Swapping side chains on a nanobody against an MmcQ/YjbR family protein

The target was an MmcQ/YjbR family DNA-binding protein from Planctomycetota.

Target sequence: MVRRLALAFPEAVESSHFDVADFRVRKKIFATIHPTGKSGALLRLGADQTSTLADSDPDTFKSAGGGVALIVQFARVGKAHYAHLIEQAWRAIAPKKALAARDARRGKT

Starting nanobody, numbered sequentially rather than by an antibody scheme: EVQLVESGGGVVQPGGSLRLSCVASRIPIRYYYIAWYRQTPGNQRDWLATITNGGSTYYADSVKGRFTVSRDNAKNTVYLQMNSLRPEDTALYYCRDILNDYWGQGTLVTVSS

Structure prediction before any mutation:
Amino acid sequence: MVRRLALAFPEAVESSHFDVADFRVRKKIFATIHPTGKSGALLRLGADQTSTLADSDPDTFKSAGGGVALIVQFARVGKAHYAHLIEQAWRAIAPKKALAARDARRGKT
Amino acid sequence: EVQLVESGGGVVQPGGSLRLSCVASRIPIRYYYIAWYRQTPGNQRDWLATITNGGSTYYADSVKGRFTVSRDNAKNTVYLQMNSLRPEDTALYYCRDILNDYWGQGTLVTVSS
Repeated sequence: MVRRLALAFPEAVESSHFDVADFRVRKKIFATIHPTGKSGALLRLGADQTSTLADSDPDTFKSAGGGVALIVQFARVGKAHYAHLIEQAWRAIAPKKALAARDARRGKT
Repeated sequence: EVQLVESGGGVVQPGGSLRLSCVASRIPIRYYYIAWYRQTPGNQRDWLATITNGGSTYYADSVKGRFTVSRDNAKNTVYLQMNSLRPEDTALYYCRDILNDYWGQGTLVTVSS
């Protein structure tokens, strides 16, 4: 699930250093899979959203590093909800060209 | 297996300074998001500062201006420079790898008058 969603974004690549899977755009990380495979981090969702999610559903979401990261339990999060959050994480670091490419594919009216 | 080891704790007078170290093993520190936390007895761990793999830094309001997080890739170490220490800074200090959800063992800082 996580790999498929992350690698579908323009310019997203997987980097694997010493058993750690992370997903990057131009050297910036937007998502990870923790070594256990049960959870992972989403980066740069903003402290307000991170704290709101962690407060409303603490079994699924935890804030880490002062809101720099949202820790997500993969077995508990809904697929659509995770897909929305990981796109936000990617959008926070994606260059304008990648954003435009994604928005063109979506073509919403 | 990633391991983080804190050091540099000790006893210091109010107004003093200490530098804590967090040494990583088995992985170059430049891949880590490292955060510093502290804990007093009977309380949850409080977040203090974060340094990202790209070198961006973030601080809790309670320590902003007094504490500085930094990194030395050649020594595979993240530092917490603590200045203008107060008795309320007395705690067990931990570093955490927030991308892999791993904690060090802690190092004790005591600020006593």

All the structures and outcomes described here were predicted by computer, and none was measured in an experiment.

The first step swapped Arg26 to Asn in the nanobody's CDR1 loop, and predicted binding was unchanged. Arginine had only grazed the target's Phe18, and asparagine made no lasting contact, so there was probably little to lose. Elsewhere, the nanobody's Trp47 gained a hydrogen bond to the backbone of target Gly65, with no evident benefit. The starting design remained the baseline, the best design so far and the one on which new swaps were made.

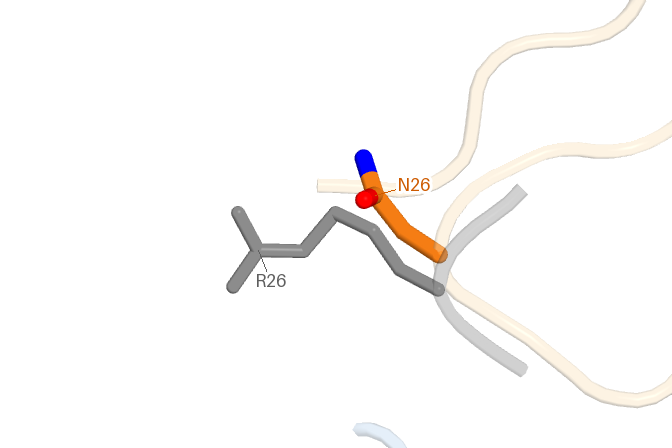
Arg26 to Asn, with no target residue near enough to draw; close-ups show the old side chain in gray, the new one in orange and any target residues in blue. Each close-up shows one of several predicted models, with close polar atoms joined by dashes; a bond that most other predictions lack is treated as absent in the text.

Swapping Tyr31 to Phe, also in CDR1, left predicted binding about the same. Tyrosine had rested against the target's Phe18, whereas phenylalanine, the same ring without its hydroxyl, found no stable partner. That particular contact seemed to be dispensable. Tyr31 stayed.

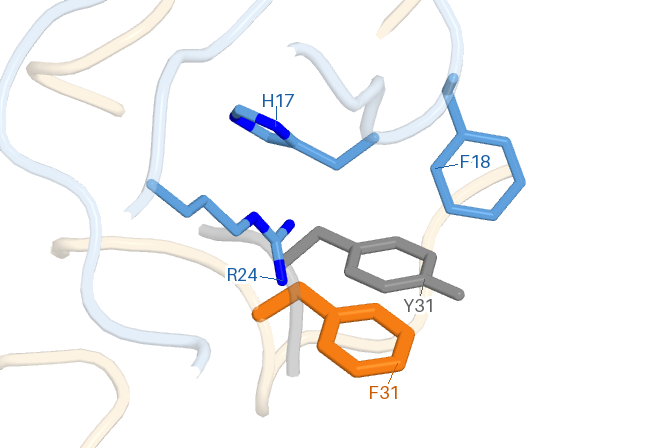
Tyr31 to Phe, beside target His17, Phe18 and Arg24.

The next step combined Ile27 to Val with Tyr33 to Asp in CDR1, and predicted binding was reduced. Ile27 had leaned on the target's Phe18, and Tyr33 on its Leu43 and Val68. The variant could not be placed reliably on the target, so its contacts were unknown. Putting a small, charged side chain against two hydrophobic residues was a plausible cause, but the shorter valine may also have contributed. Both swaps were dropped.

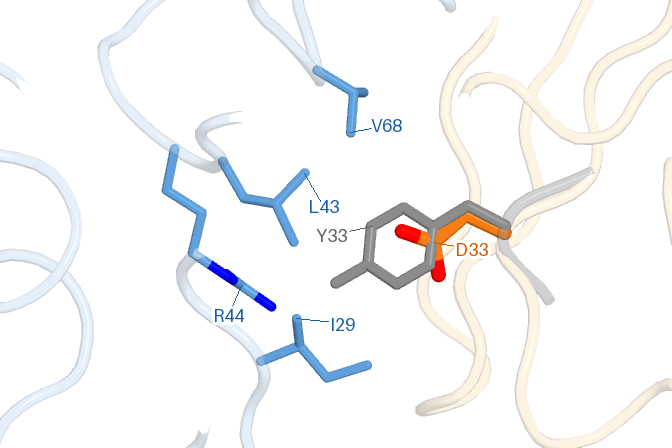
Tyr33 to Asp, with the variant laid onto the earlier design's pose, near target Ile29, Leu43, Arg44 and Val68.

In CDR3, Asn100 to Lys made no real difference to predicted binding. Lysine kept asparagine's contact with the target's Val20 and added a salt bridge to its Asp19. Such pairs often yield little because both charges must give up some contact with water, which may have been the case here. The swap was not kept.

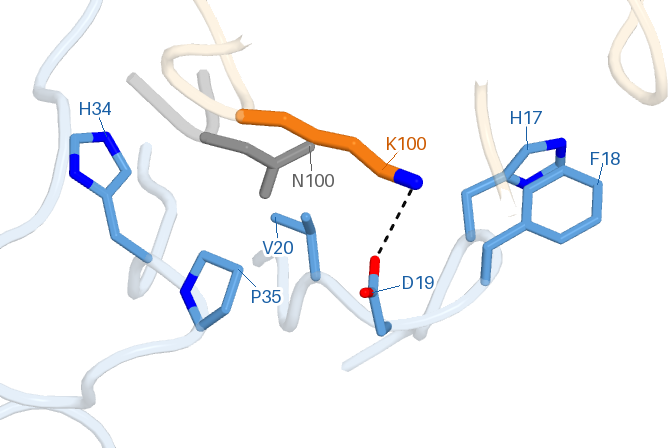
Asn100 to Lys, with target residues including Asp19, Val20, His34 and Pro35.

With Ile27 to Arg in CDR1 and Leu99 to Phe in CDR3 made together, predicted binding held level. Arginine lay against the target's Phe18, as isoleucine had. Leu99 had touched target Thr32 and Leu43 and formed backbone hydrogen bonds with Thr32 and His34. Phenylalanine sat against Ala41 and Leu43 without those bonds, and the nanobody's Asn100 lost touch with target Val20. Gains and losses may have cancelled, and the baseline stood.

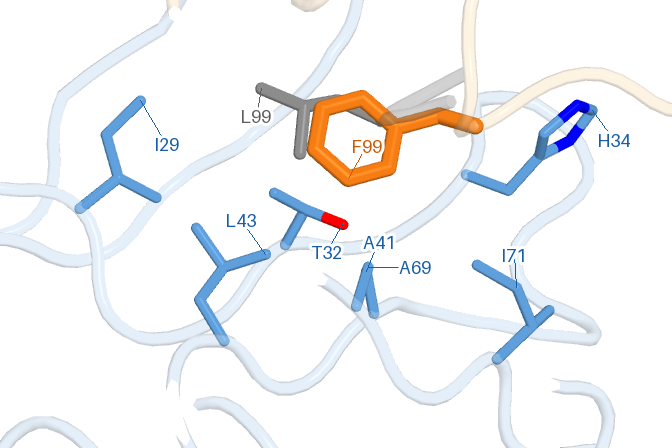
Leu99 to Phe, among target residues including Thr32, His34, Ala41 and Leu43.

Asn53 to Leu, in CDR2, sharply reduced predicted binding. Asparagine had only brushed the target's Ile29, and the variant gave no trustworthy model of the complex. So slight a contact did not explain so large a loss. Asparagine can adopt backbone shapes that leucine disfavors, so it may have been supporting the loop. Asn53 was retained.

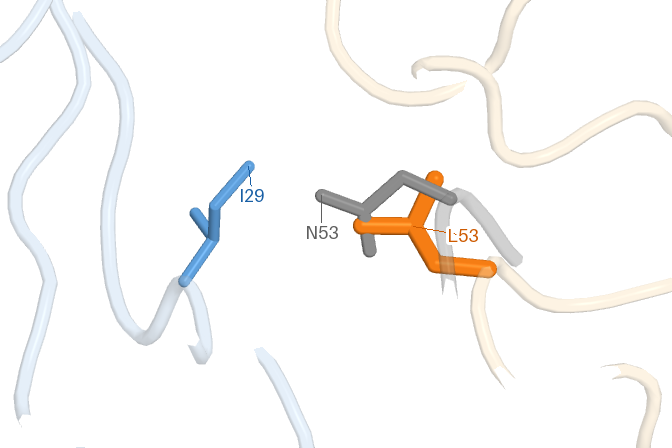
Asn53 to Leu, next to target Ile29.

Arg96 to Tyr, at the base of CDR3, improved predicted binding. Both side chains made only glancing contact with the target's Ala64, and the visible changes came further along the loop. A backbone hydrogen bond to target His34 passed from the nanobody's Leu99 to its Ile98, which also lost contact with target Gly65. The tyrosine may therefore have helped indirectly, by altering how CDR3 sat. Tyr96 entered the baseline.

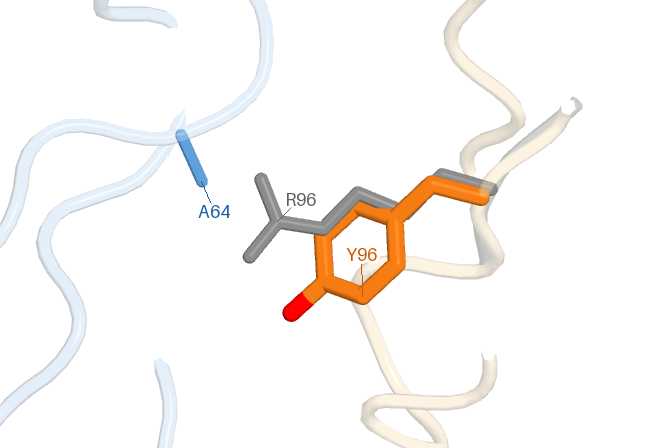
Arg96 to Tyr, next to target Ala64.

Predicted binding was unchanged by Pro28 to Ala in CDR1. Neither residue held a consistent contact with the target, and the loop apparently did not depend on proline's rigidity. The baseline kept its proline at this step.

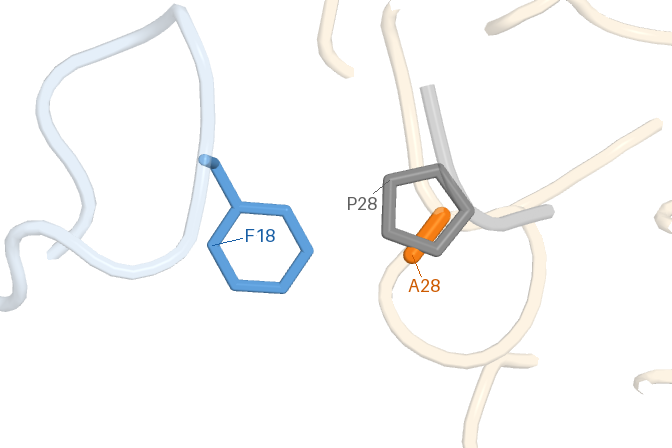
Pro28 to Ala, near target Phe18.

Back in CDR3, the swap of Asn100 to Leu improved predicted binding. Both residues sat against the target's Val20, so the partner stayed the same while the chemistry changed. Leucine is close to asparagine in size but has a wholly nonpolar side chain, and it probably suited the valine better than either an amide or the charged lysine tried earlier. Leu100 was carried forward with Tyr96.

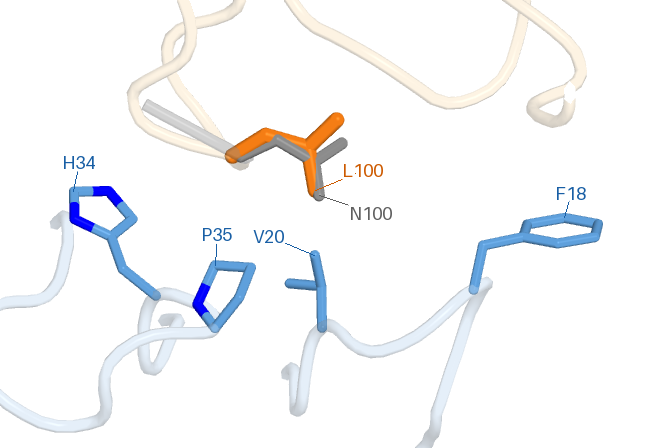
Asn100 to Leu, with target Phe18, Val20, His34 and Pro35.

Leu99 to Phe was then paired with Asp101 to Glu in CDR3, and predicted binding improved. In this baseline Leu99 made only light contacts, whereas phenylalanine settled against the target's Ile29, Thr32, Ala41 and Leu43. Glutamate, one carbon longer than aspartate, kept the contact with target His34, reached Ile71 and hydrogen-bonded to Ser39. The backbone hydrogen bond to His34 moved from the nanobody's Ile98 to its Leu100, and its Thr50 lost contact with target Val68.

A ring covering a mostly hydrophobic patch and a longer acid reaching a hydroxyl were both reasonable sources of the gain. Neither could take sole credit, since Phe99 had brought no gain in its earlier pairing and Glu101 was not tried alone. Both joined the baseline.

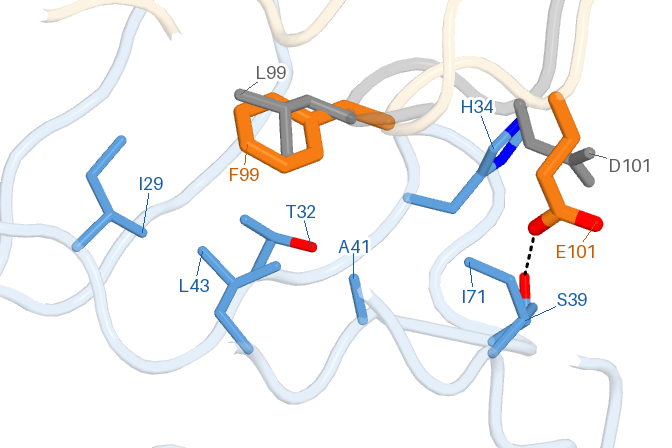
Leu99 to Phe and Asp101 to Glu, with target Ile29, Thr32, His34, Ser39, Ala41, Leu43 and Ile71.

Combining Pro28 to Thr in CDR1 with Phe99 to Trp in CDR3 reduced predicted binding. Pro28 had by now come to rest on the target's Phe18. Threonine traded that for a backbone hydrogen bond to target His17, while the nanobody's Val2 picked up Phe18. Tryptophan kept target Thr32 and Ala41 and reached Val20, but gave up Ile29 and Leu43. The larger ring may have fitted that patch less well, though its effect could not be separated from the threonine's. Neither swap was kept.

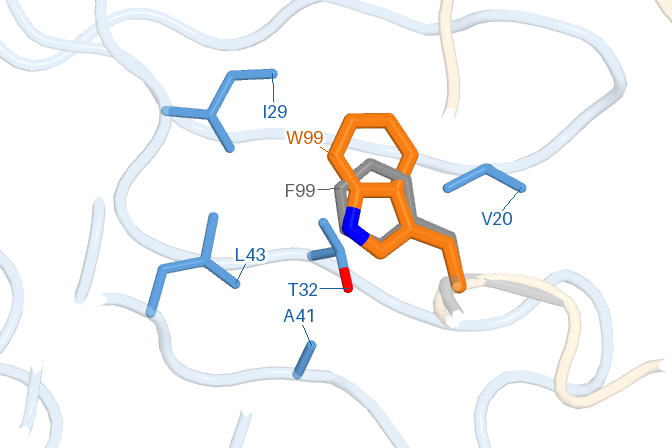
Phe99 to Trp, among target Val20, Ile29, Thr32, Ala41 and Leu43.

After Ile98 to Gln in CDR3, predicted binding was greatly reduced. Glutamine still touched the target's Ala64, and the only contact lost was between the nanobody's Glu101 and target Ile71. That hardly accounted for the size of the drop. One possibility was that the position was sheltered from water, where an amide without hydrogen-bond partners is costly. Ile98 stayed.

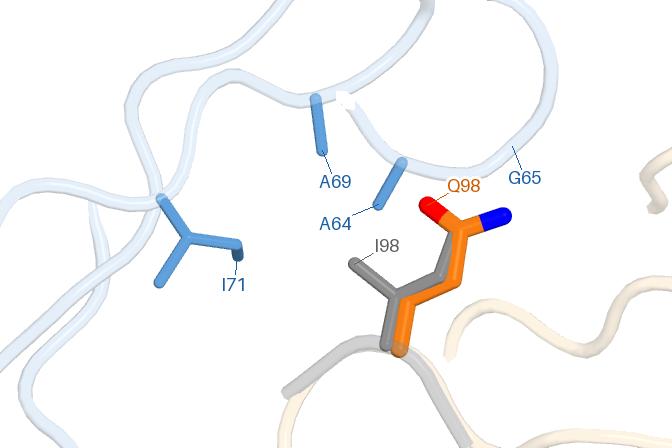
Ile98 to Gln, with target Ala64, Gly65, Ala69 and Ile71.

Two CDR1 swaps, Pro28 to Tyr and Tyr31 to Ser, together left predicted binding where it was. Tyr28 took over proline's contact with the target's Phe18, and Ser31 touched target His17, as Tyr31 did in this baseline. The nanobody's Asn53 also gained a contact with target Ile29. These two positions appeared to tolerate quite different sizes of side chain, but the pair was not adopted.

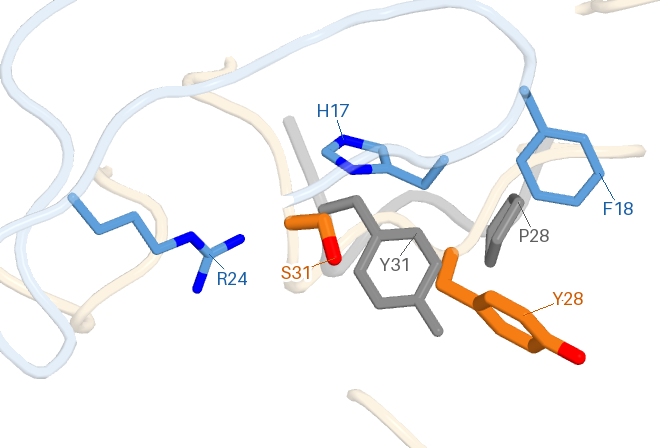
Pro28 to Tyr and Tyr31 to Ser, beside target His17, Phe18 and Arg24.

Another CDR1 pair, Pro28 to Ala and Tyr32 to Phe, improved predicted binding. Alanine touched the target's Phe18 just as proline had. Tyr32 had only skimmed target His17, Phe18 and Val20, but phenylalanine nestled against Phe18 and Val20. Removing the hydroxyl probably let the ring sit more comfortably on that nonpolar surface. Pro28 to Ala alone had made no difference, which pointed to Phe32, although that test used an earlier baseline. Both swaps were carried forward.

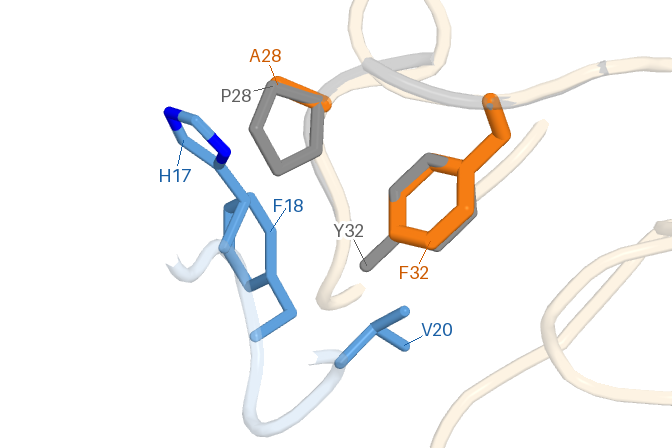
Pro28 to Ala and Tyr32 to Phe, beside target His17, Phe18 and Val20.

Swapping Ala35 to Gln, at the end of CDR1, reduced predicted binding. Alanine had scarcely reached the target's Gly65, while glutamine hydrogen-bonded to its backbone, and the nanobody's Ile98 gained a contact with target Ala69. However, the nanobody's Trp47 and Thr50 lost their own hydrogen bonds to Gly65, and its Tyr58 came away from target Val68. The longer side chain seemed to have disrupted more than it added, and Ala35 remained.

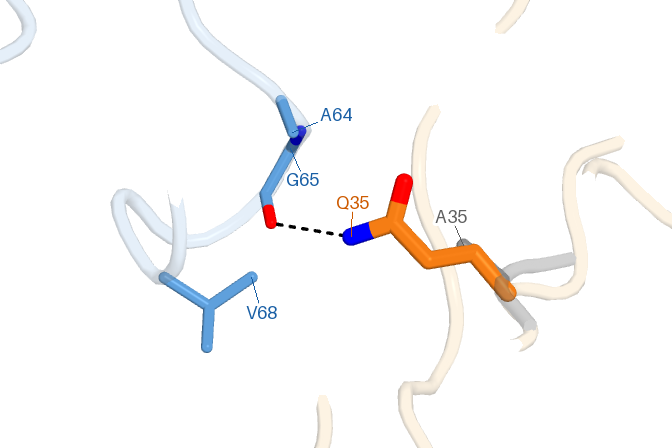
Ala35 to Gln, with target Ala64, Gly65 and Val68.

Ile98 to Phe, in CDR3, brought a large reduction in predicted binding. Where isoleucine had touched the target's Ala64, the ring spread over Ala64, Gly65, Val68 and Ala69, and the nanobody's Trp47 lost its hydrogen bond to the Gly65 backbone. The extra contacts may have reflected crowding. Together with the glutamine result, this suggested that position 98 needed isoleucine's compact shape as well as its hydrophobicity. The swap was discarded.

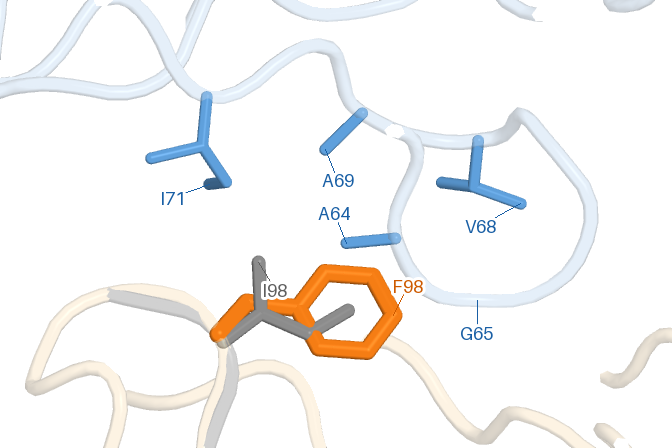
Ile98 to Phe, with target Ala64, Gly65, Val68, Ala69 and Ile71.

The best design overall carried Pro28 to Ala, Tyr32 to Phe, Arg96 to Tyr, Leu99 to Phe, Asn100 to Leu and Asp101 to Glu. Its predicted binding was greatly improved over the start, and its interface was modelled with confidence.

Final sequence: EVQLVESGGGVVQPGGSLRLSCVASRIAIRYFYIAWYRQTPGNQRDWLATITNGGSTYYADSVKGRFTVSRDNAKNTVYLQMNSLRPEDTALYYCYDIFLEYWGQGTLVTVSS

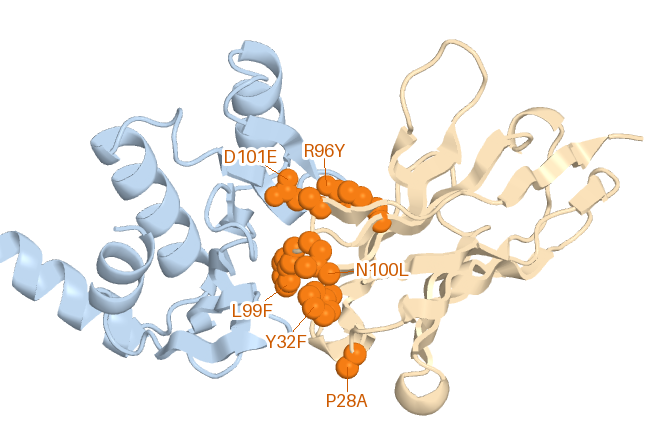
The whole final complex, with the target in pale blue, the nanobody in pale orange and the side chains that differ from the start as orange spheres.

Against this target, the predictions favored a CDR3 with well-fitted hydrophobic side chains. That meant isoleucine at 98 against target Ala64, phenylalanine at 99 across Val20, Ile29, Thr32, Ala41 and Leu43, and leucine at 100 against Val20 and Pro35, with a backbone hydrogen bond to His34. Flanking these were tyrosine at 96, which helped with hardly any direct contact, and glutamate at 101, long enough to reach target Ser39 and Ile71.

In CDR1, they favored aromatic rings on nonpolar surfaces, with Phe32 on target Phe18 and Val20, and Tyr33 on target Leu43 and Val68. Nanobody positions 26, 28 and 31 were more forgiving. The predictions also favored preserving the hydrogen bonds from the nanobody's Tyr37, Trp47 and Thr50 to the backbone of target Gly65, with a small residue at 35 and Tyr58 against target Val68.

The swaps most strongly disfavored were glutamine or phenylalanine at nanobody position 98 and leucine at 53, followed by glutamine at 35. Aspartate at 33 and tryptophan at 99 were also suspect, though each was tried only in a pair. An added salt bridge, hydrogen bond or wider contact did not by itself improve predicted binding, least of all when it disturbed the bonds already holding the target's Gly65.